Substitutions in a minibinder against the MPN domain of SP_1088

The target is the MPN domain of the UPF0758 protein SP_1088 from Streptococcus pneumoniae serotype 4.

Target sequence: SILSSQKLAKKMQQELGDKKQEHLVALYLNTQNQIIHQQTIFIGSVTRSIAEPREILHYAIKHMATSLILVHNHPSGAVAPSQNDDHVTKLVKEACELMGIVLLDHLIVSHSNYFSYREKTDL

Starting binder sequence: MNKEEKKKKEEIYDKYEEDLDVMFPNLKEILKRDDNGEISKKEADEKLEELAEDNREARRKLEEELEKLE

The predicted pose of the binder on its target:
């Protein structure tokens, strides 16, 4: 829900909002929507060729997650998705669907703001 | 679950992940060709369904191996 996204975004802003590089982080959840693992996937510019769904879903398998949330920060402070962000989101969504795992959201955070694909797109 | 059961379970999942090593590059290629207009949306959907069938078979094998631990 909107309240759930806002609460999670504030937590992730505290962790990532001041980072000088982009960090892509995956949050893995159980059937009760509890976060059971958090994994930094990479540090640097988010691109389709860098965000490997195999690695992201490795941790989902290892921890028996049923869903995941992607989070990354924009050091610029702007939270509008880039074209690369859209490509990564589509790739991971399709990979999740293949595996029977749900991509619940992709959050883009900055020091002061956030964007939620679930809130703003047909994710 | 004890250490021995955890190790055996990890080995079974590792075998499934080997199947994923084939499937995810194929997924990535299908999406790339769809994005580039090299194949139609209908062709991409058909290829994605074929890949889903491969995954269902890999999942069946995984589930069989997990049942042997019980």
């Amino acid at each position: 829900s909107i309240l759930s996204s806002q609460k999670l975004a504030k937590k992730m802003q505290q962790e990532l909002g001041d980072k000088k590089q982009e960090h892509l982080v995956a949050l893995y959840l159980n059937t009760q929507n509890q976060i059971i693992h958090q994994q930094t996937i990479f540090i640097g510019s988010v691109t389709r060729s860098i965000a490997e769904p195999r690695e992201i879903l490795h941790y989902a398998i290892k921890h028996m997650a049923t869903s995941l949330i992607l989070v990354h920060n924009h050091p610029s402070g702007a939270v509008a998705p880039s074209q690369n962000d859209d490509h990564v989101t589509k790739l991971v969504k399709e990979a999740c669907e293949l595996m029977g795992i749900v991509l619940l959201d992709h959050l883009i955070v900055s020091h002061s703001n956030y964007f939620s694909y679930r809130e703003k797109t047909d994710l | 679950m004890n250490k021995e059961e955890k190790k055996k379970k990890e080995e079974i999942y590792d075998k499934y992940e080997e199947d994923l090593d084939v499937m995810f590059p194929n997924l990535k290629e299908i999406l790339k060709r769809d994005d580039n207009g090299e194949i139609s949306k209908k062709e991409a959907d058909e290829k994605l369904e074929e890949l889903a069938e491969d995954n269902r078979e890999a999942r069946r094998k995984l589930e069989e191996e997990l049942e042997k631990l019980e």

Every structure and binding outcome here is computed, and none has been measured in an experiment.

Should we worry that L48K, in the binder's second helix, might wreck predicted binding?

Prediction: No, it should enhance it greatly. With leucine here, the starting binder has no reliable placement on the target. With lysine it settles into place, and K48 forms a salt bridge with the target's E94. Pairing these opposite charges plausibly fixes the binder's orientation. This variant becomes the parent sequence, the design that new substitutions are made in and compared with.

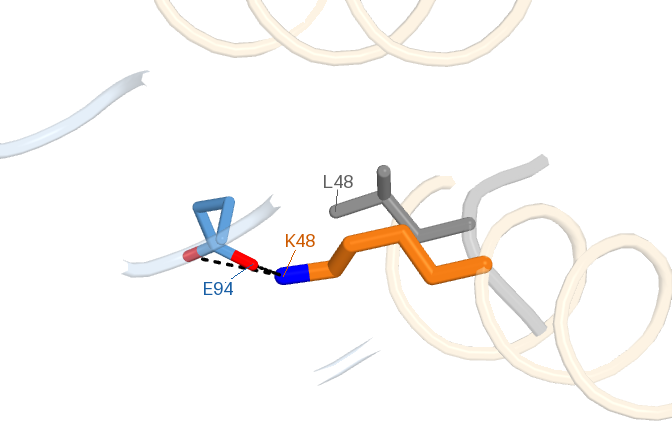
L48K beside target E94, with the old side chain in gray, the new one in orange and the target in blue. In every panel, a dashed line is a polar contact in that particular model; the description keeps to bonds found in a majority of the models.

True or false: L62F, further along the second helix, would outperform the parent sequence in modelled binding.

Prediction: True, by a wide margin. The leucine has no lasting contact, and the phenylalanine only grazes target I61, too little to explain the gain. The effect may be indirect: binder L20 now rests against target R54 and I61, and binder E17 adds a backbone hydrogen bond to R54, although some packing on target H58 and L91 is lost. L62F is carried forward.

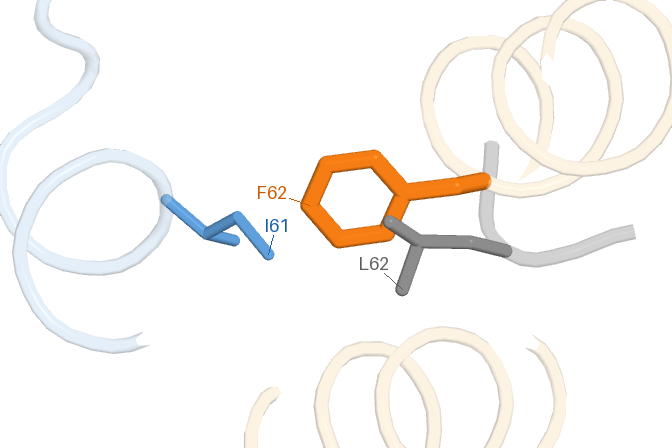
L62F shown with target I61.

How would you rate E17D, in the first helix, for predicted affinity: positive, negative or null?

Prediction: Negative, most likely. Aspartate keeps the glutamate's salt bridge with target R54 and its hydrogen bond to target H58, but the backbone hydrogen bond to R54 goes, and binder L20 leaves target R54 and I61. A side chain one carbon shorter may reach the same partners only at a cost to the fit nearby. E17 stays.

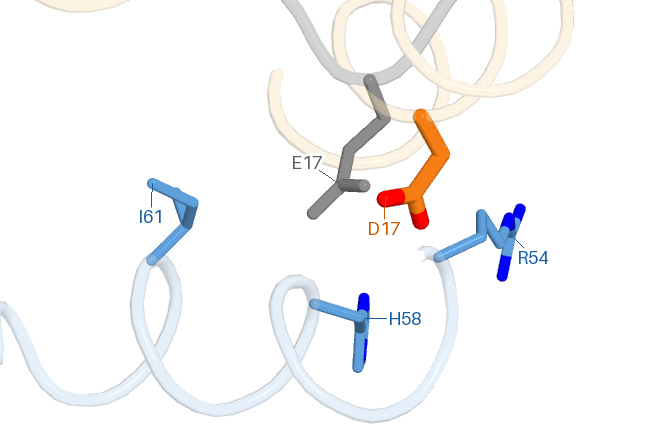
E17D with target R54, H58 and I61.

Do we expect the target to be bound less tightly after L20D?

Prediction: Yes, far less tightly. From the first helix, L20 lies against target R54, I61 and M99, whereas aspartate only brushes M99. Binder E17 also loses its salt bridge and backbone hydrogen bond to R54. Even with an arginine nearby, this largely nonpolar patch seems a poor home for a small charged group. The leucine is kept.

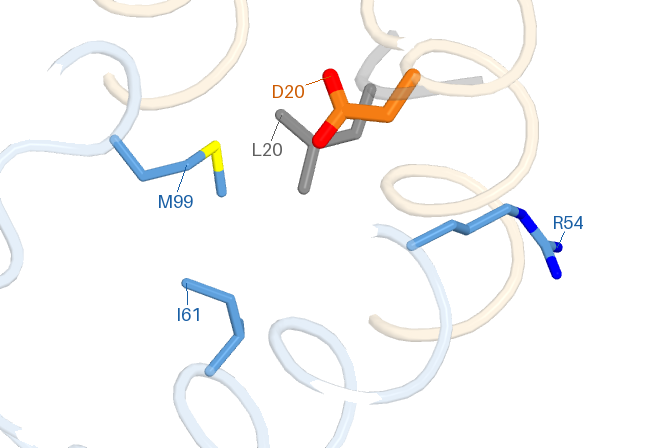
L20D with target R54, I61 and M99.

Is there reason to fear that D21G, one residue along, might spoil predicted binding?

Prediction: Yes, binding is expected to worsen sharply. Binder D21 forms a salt bridge with target R54, which glycine cannot do, and binder E17 loses its own bridge to that arginine too. Both acids thus stop pairing with R54, and glycine's flexibility may also weaken the helix. D21 remains.

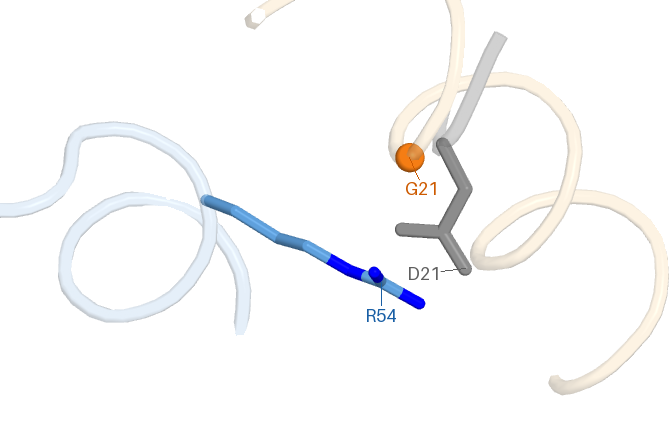
D21G beside target R54.

True or false: the K48H variant would beat the parent sequence in computed binding.

Prediction: False, it would fall far short. The salt bridge to target E94 disappears, and the binder can no longer be placed with confidence. Histidine is shorter than lysine and mostly uncharged at neutral pH. Since leucine leaves the same uncertainty, this position appears to need a long, positive side chain, and K48 stays.

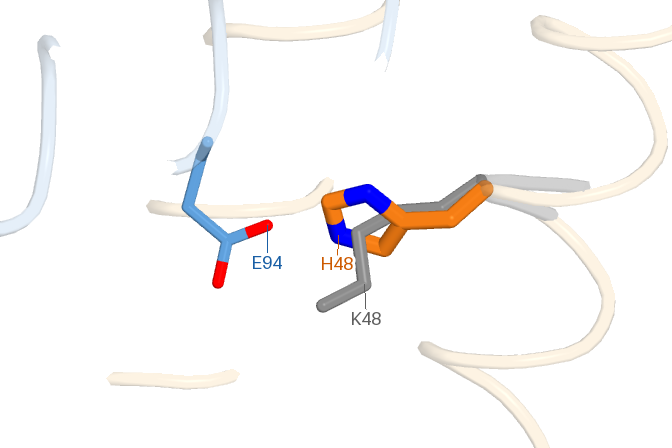
K48H, laid onto the earlier design's pose, with target E94.

Is N55D, in the second helix, positive, negative or null for expected affinity?

Prediction: Negative, most likely. Binder N55 hydrogen-bonds to the backbone of target L98 and leans on target M99. Aspartate rests against L98 without that bond. The two side chains are similar in shape, so the likely difference is that the amide can donate a hydrogen bond and the carboxylate cannot. The asparagine is retained.

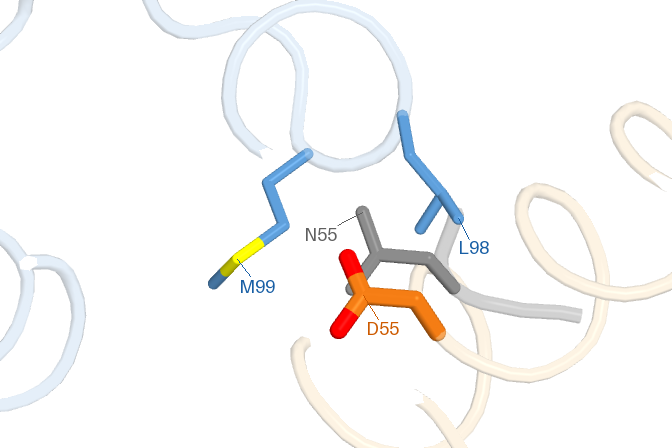
N55D with target L98 and M99.

Will the modelled hold on the target loosen after D35Y, in the first helix?

Prediction: Yes, a great deal. Binder D35 makes a salt bridge with target K90, while tyrosine finds no consistent partner. No other contacts change, which points to the lost charge pair as the cause. The parent sequence keeps D35.

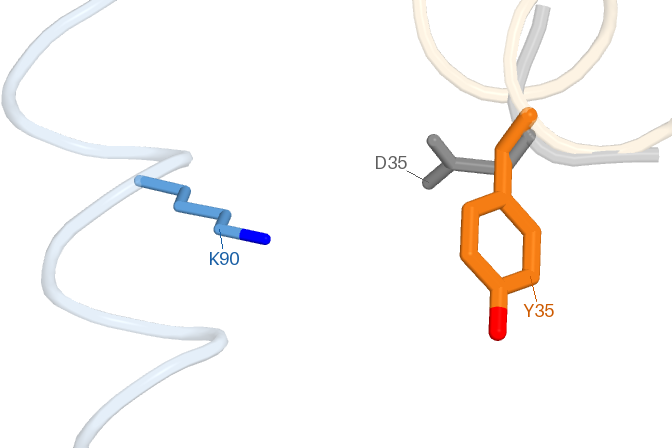
D35Y beside target K90.

Should we worry that F24L, in the first helix, might wreck predicted binding?

Prediction: No, it should enhance it. The phenylalanine touches target P53, R54, L57, A95, L98 and M99. Leucine keeps R54, L57 and A95, and binder L20 trades target I61 for L57. A narrower set of contacts does not itself explain an improvement, but perhaps the smaller hydrophobic side chain lets the helix seat more comfortably. F24L joins the parent sequence.

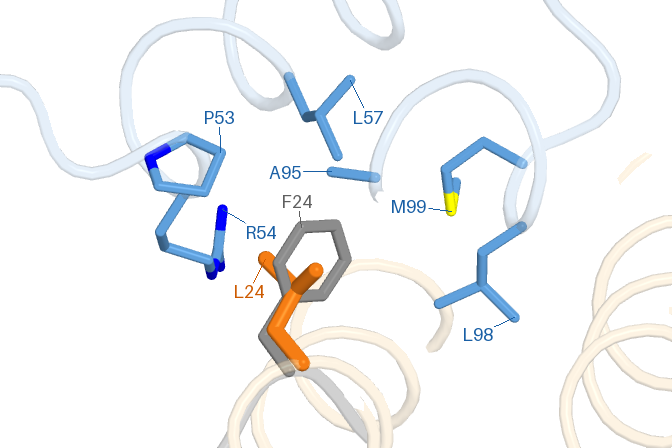
F24L with target P53, R54, L57, A95, L98 and M99.

True or false: with L24 now in the binder, E17D would outperform the parent sequence in modelled binding.

Prediction: False, it would underperform again. Aspartate still hydrogen-bonds to target H58 and touches target R54, but this time it loses both the salt bridge and the backbone hydrogen bond to R54. The same result in two backgrounds suggests that glutamate's reach matters, so E17 stays.

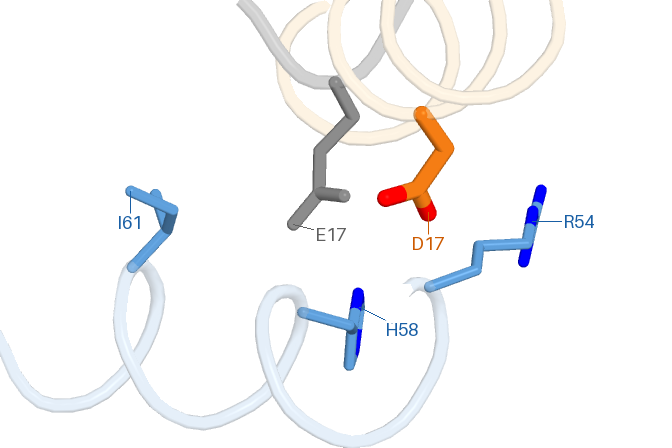
E17D in the L24 binder, with target R54, H58 and I61.

How would you rate M23Q+E63F, one substitution in each helix, for predicted affinity: positive, negative or null?

Prediction: Positive, most likely. Binder position 23 only skims target L98, as either methionine or glutamine. At position 63, a glutamate with no stable partner gives way to a ring lying against target M64, a natural nonpolar match. Binder R59 gains a hydrogen bond to the backbone of target M99, while binder N55 loses its bond to L98. The new ring contact is a tempting explanation, but neither substitution is tried alone, so they share the credit. Both are carried forward.

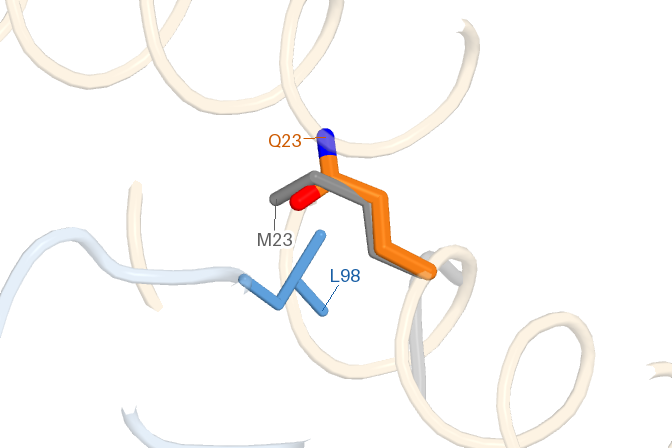
M23Q shown with target L98.

Do we expect the target to be bound less tightly after L27H, in the first helix?

Prediction: Yes, much less tightly. Binder L27 nestles against target E94, A95 and L98, and with histidine the binder has no dependable docked position. A polar ring probably suits this surface poorly, and it might also disturb E94, the partner of binder K48. L27 is kept.

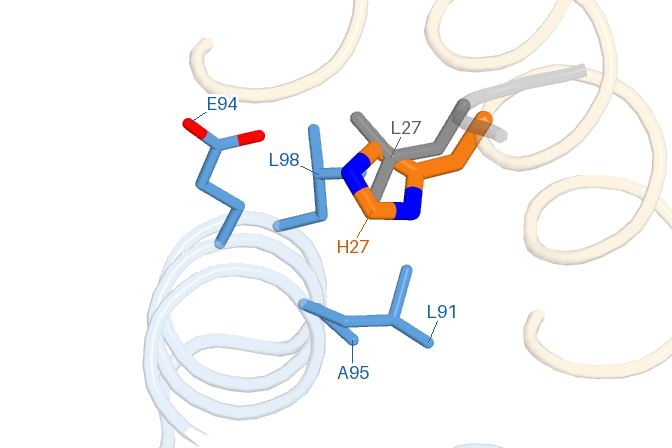
L27H with target L91, E94, A95 and L98.

Need we be concerned that Q23A+L51G might damage predicted binding?

Prediction: Yes, it should worsen severely. Binder Q23 and L51 each make only glancing contact with target L98, which alanine preserves and glycine loses. Elsewhere, binder E17 gives up its backbone hydrogen bond to target R54, and binder K28 leaves target P53. Glycine may destabilize the second helix or its packing against the first, though the two substitutions cannot be separated here. Neither is adopted.

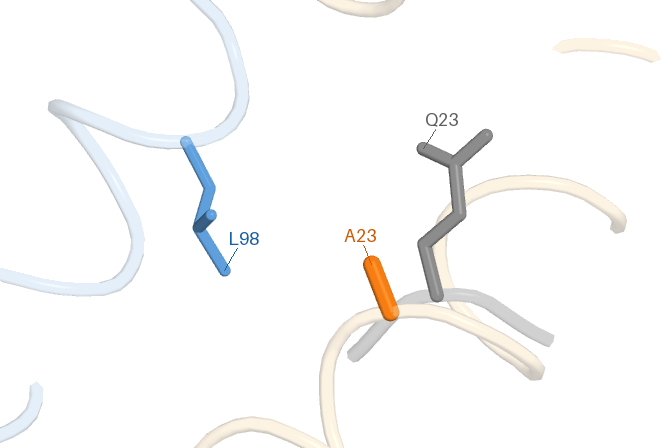
Q23A shown with target L98.

True or false: E17H+D21V would surpass the parent sequence in computed binding.

Prediction: False, it would do far worse. The histidine hydrogen-bonds to the backbone of target R54 and stays against target H58 and I61, and the valine touches R54. Both salt bridges to that arginine are gone, however, as is the one between binder K28 and target E52. Contact alone seems a poor replacement for complementary charge, although neither substitution can be blamed individually. Both acids stay.

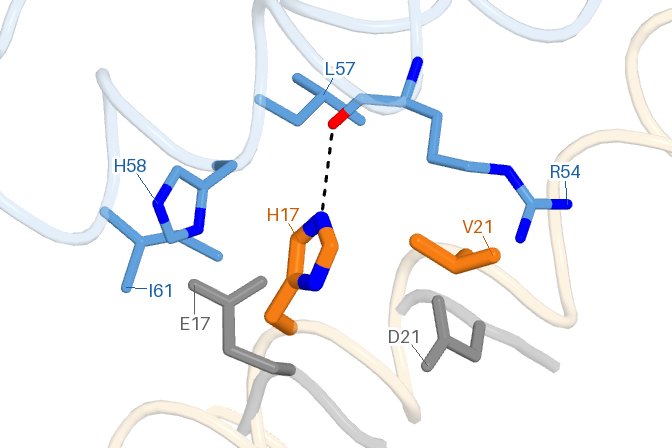
E17H+D21V with target R54, L57, H58 and I61.

Would you call L31G, in the first helix, positive, negative or null for expected affinity?

Prediction: Negative, most likely. Binder L31 lies against target E94, and glycine has no side chain to take its place. Lost packing, a more flexible helix or both could account for the decline. The leucine remains.

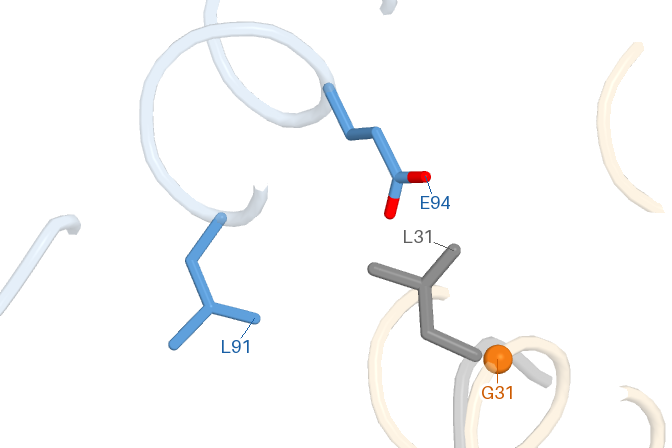
L31G with target L91 and E94.

Will the modelled hold on the target be weaker after R59K, in the second helix?

Prediction: No, it should be about equally tight. Lysine makes a hydrogen bond to the backbone of target M99 just as arginine does, so either long, positive donor appears to serve. Binder N55 picks up contact with M99, without evident benefit. The parent sequence keeps R59.

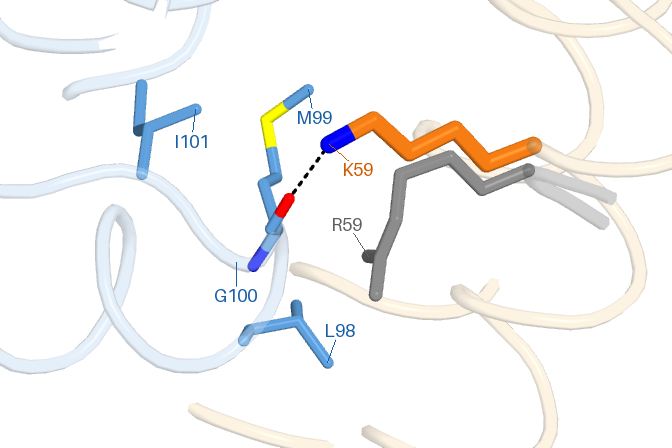
R59K with target L98, M99, G100 and I101.

Should we worry that L20F might harm predicted binding?

Prediction: Yes, binding is expected to worsen. Phenylalanine meets the same target residues as leucine, R54, L57 and M99, but binder E17 loses its backbone hydrogen bond to R54 and binder K28 parts from target P53. The larger ring may nudge the helix out of place. Taken with L20D, this suggests that the position needs both nonpolar character and moderate size. L20 stays.

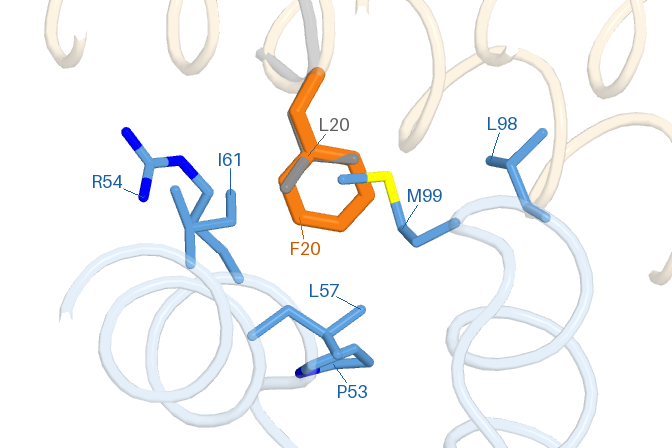
L20F with target P53, R54, L57, I61, L98 and M99.

The best design overall carries M23Q+F24L+L48K+L62F+E63F. It is predicted to bind far better than the starting binder, with a confidently modelled interface.

Final binder sequence: MNKEEKKKKEEIYDKYEEDLDVQLPNLKEILKRDDNGEISKKEADEKKEELAEDNREARRKFFEELEKLE

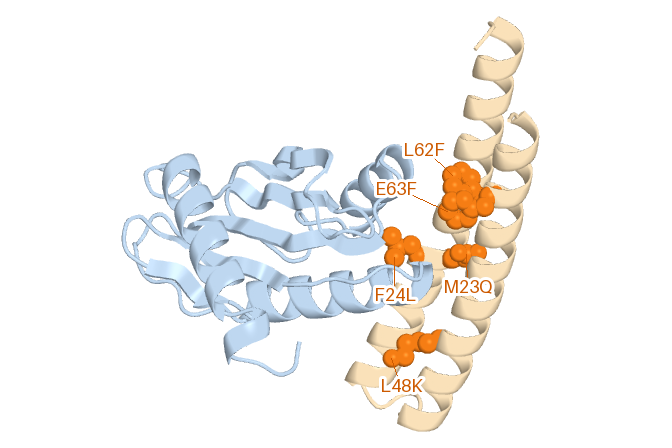
The whole final complex, with the target in pale blue, the binder in pale orange and side chains that differ from the start as orange spheres.

What, then, does this target want from a binder? The predictions favor matched charges: binder K48 for target E94, binder D35 for target K90, and binder E17 and D21 for target R54, with glutamate's full length at position 17. Along the first helix they favor leucines at 20, 24, 27 and 31, covering the target surface from P53, R54 and L57 to E94, A95, L98 and M99. At binder positions 20 and 24, leucine fares better than phenylalanine.

On the binder's second helix, the predictions prefer asparagine to aspartate at 55 and accept arginine or lysine at 59. They also favor phenylalanines at 62 and 63, which end up against target M64, though F63 is supported only together with Q23. They argue against shortening or neutralizing the salt-bridging side chains, putting charged or polar groups at binder positions 20 and 27, and introducing glycine into the helices.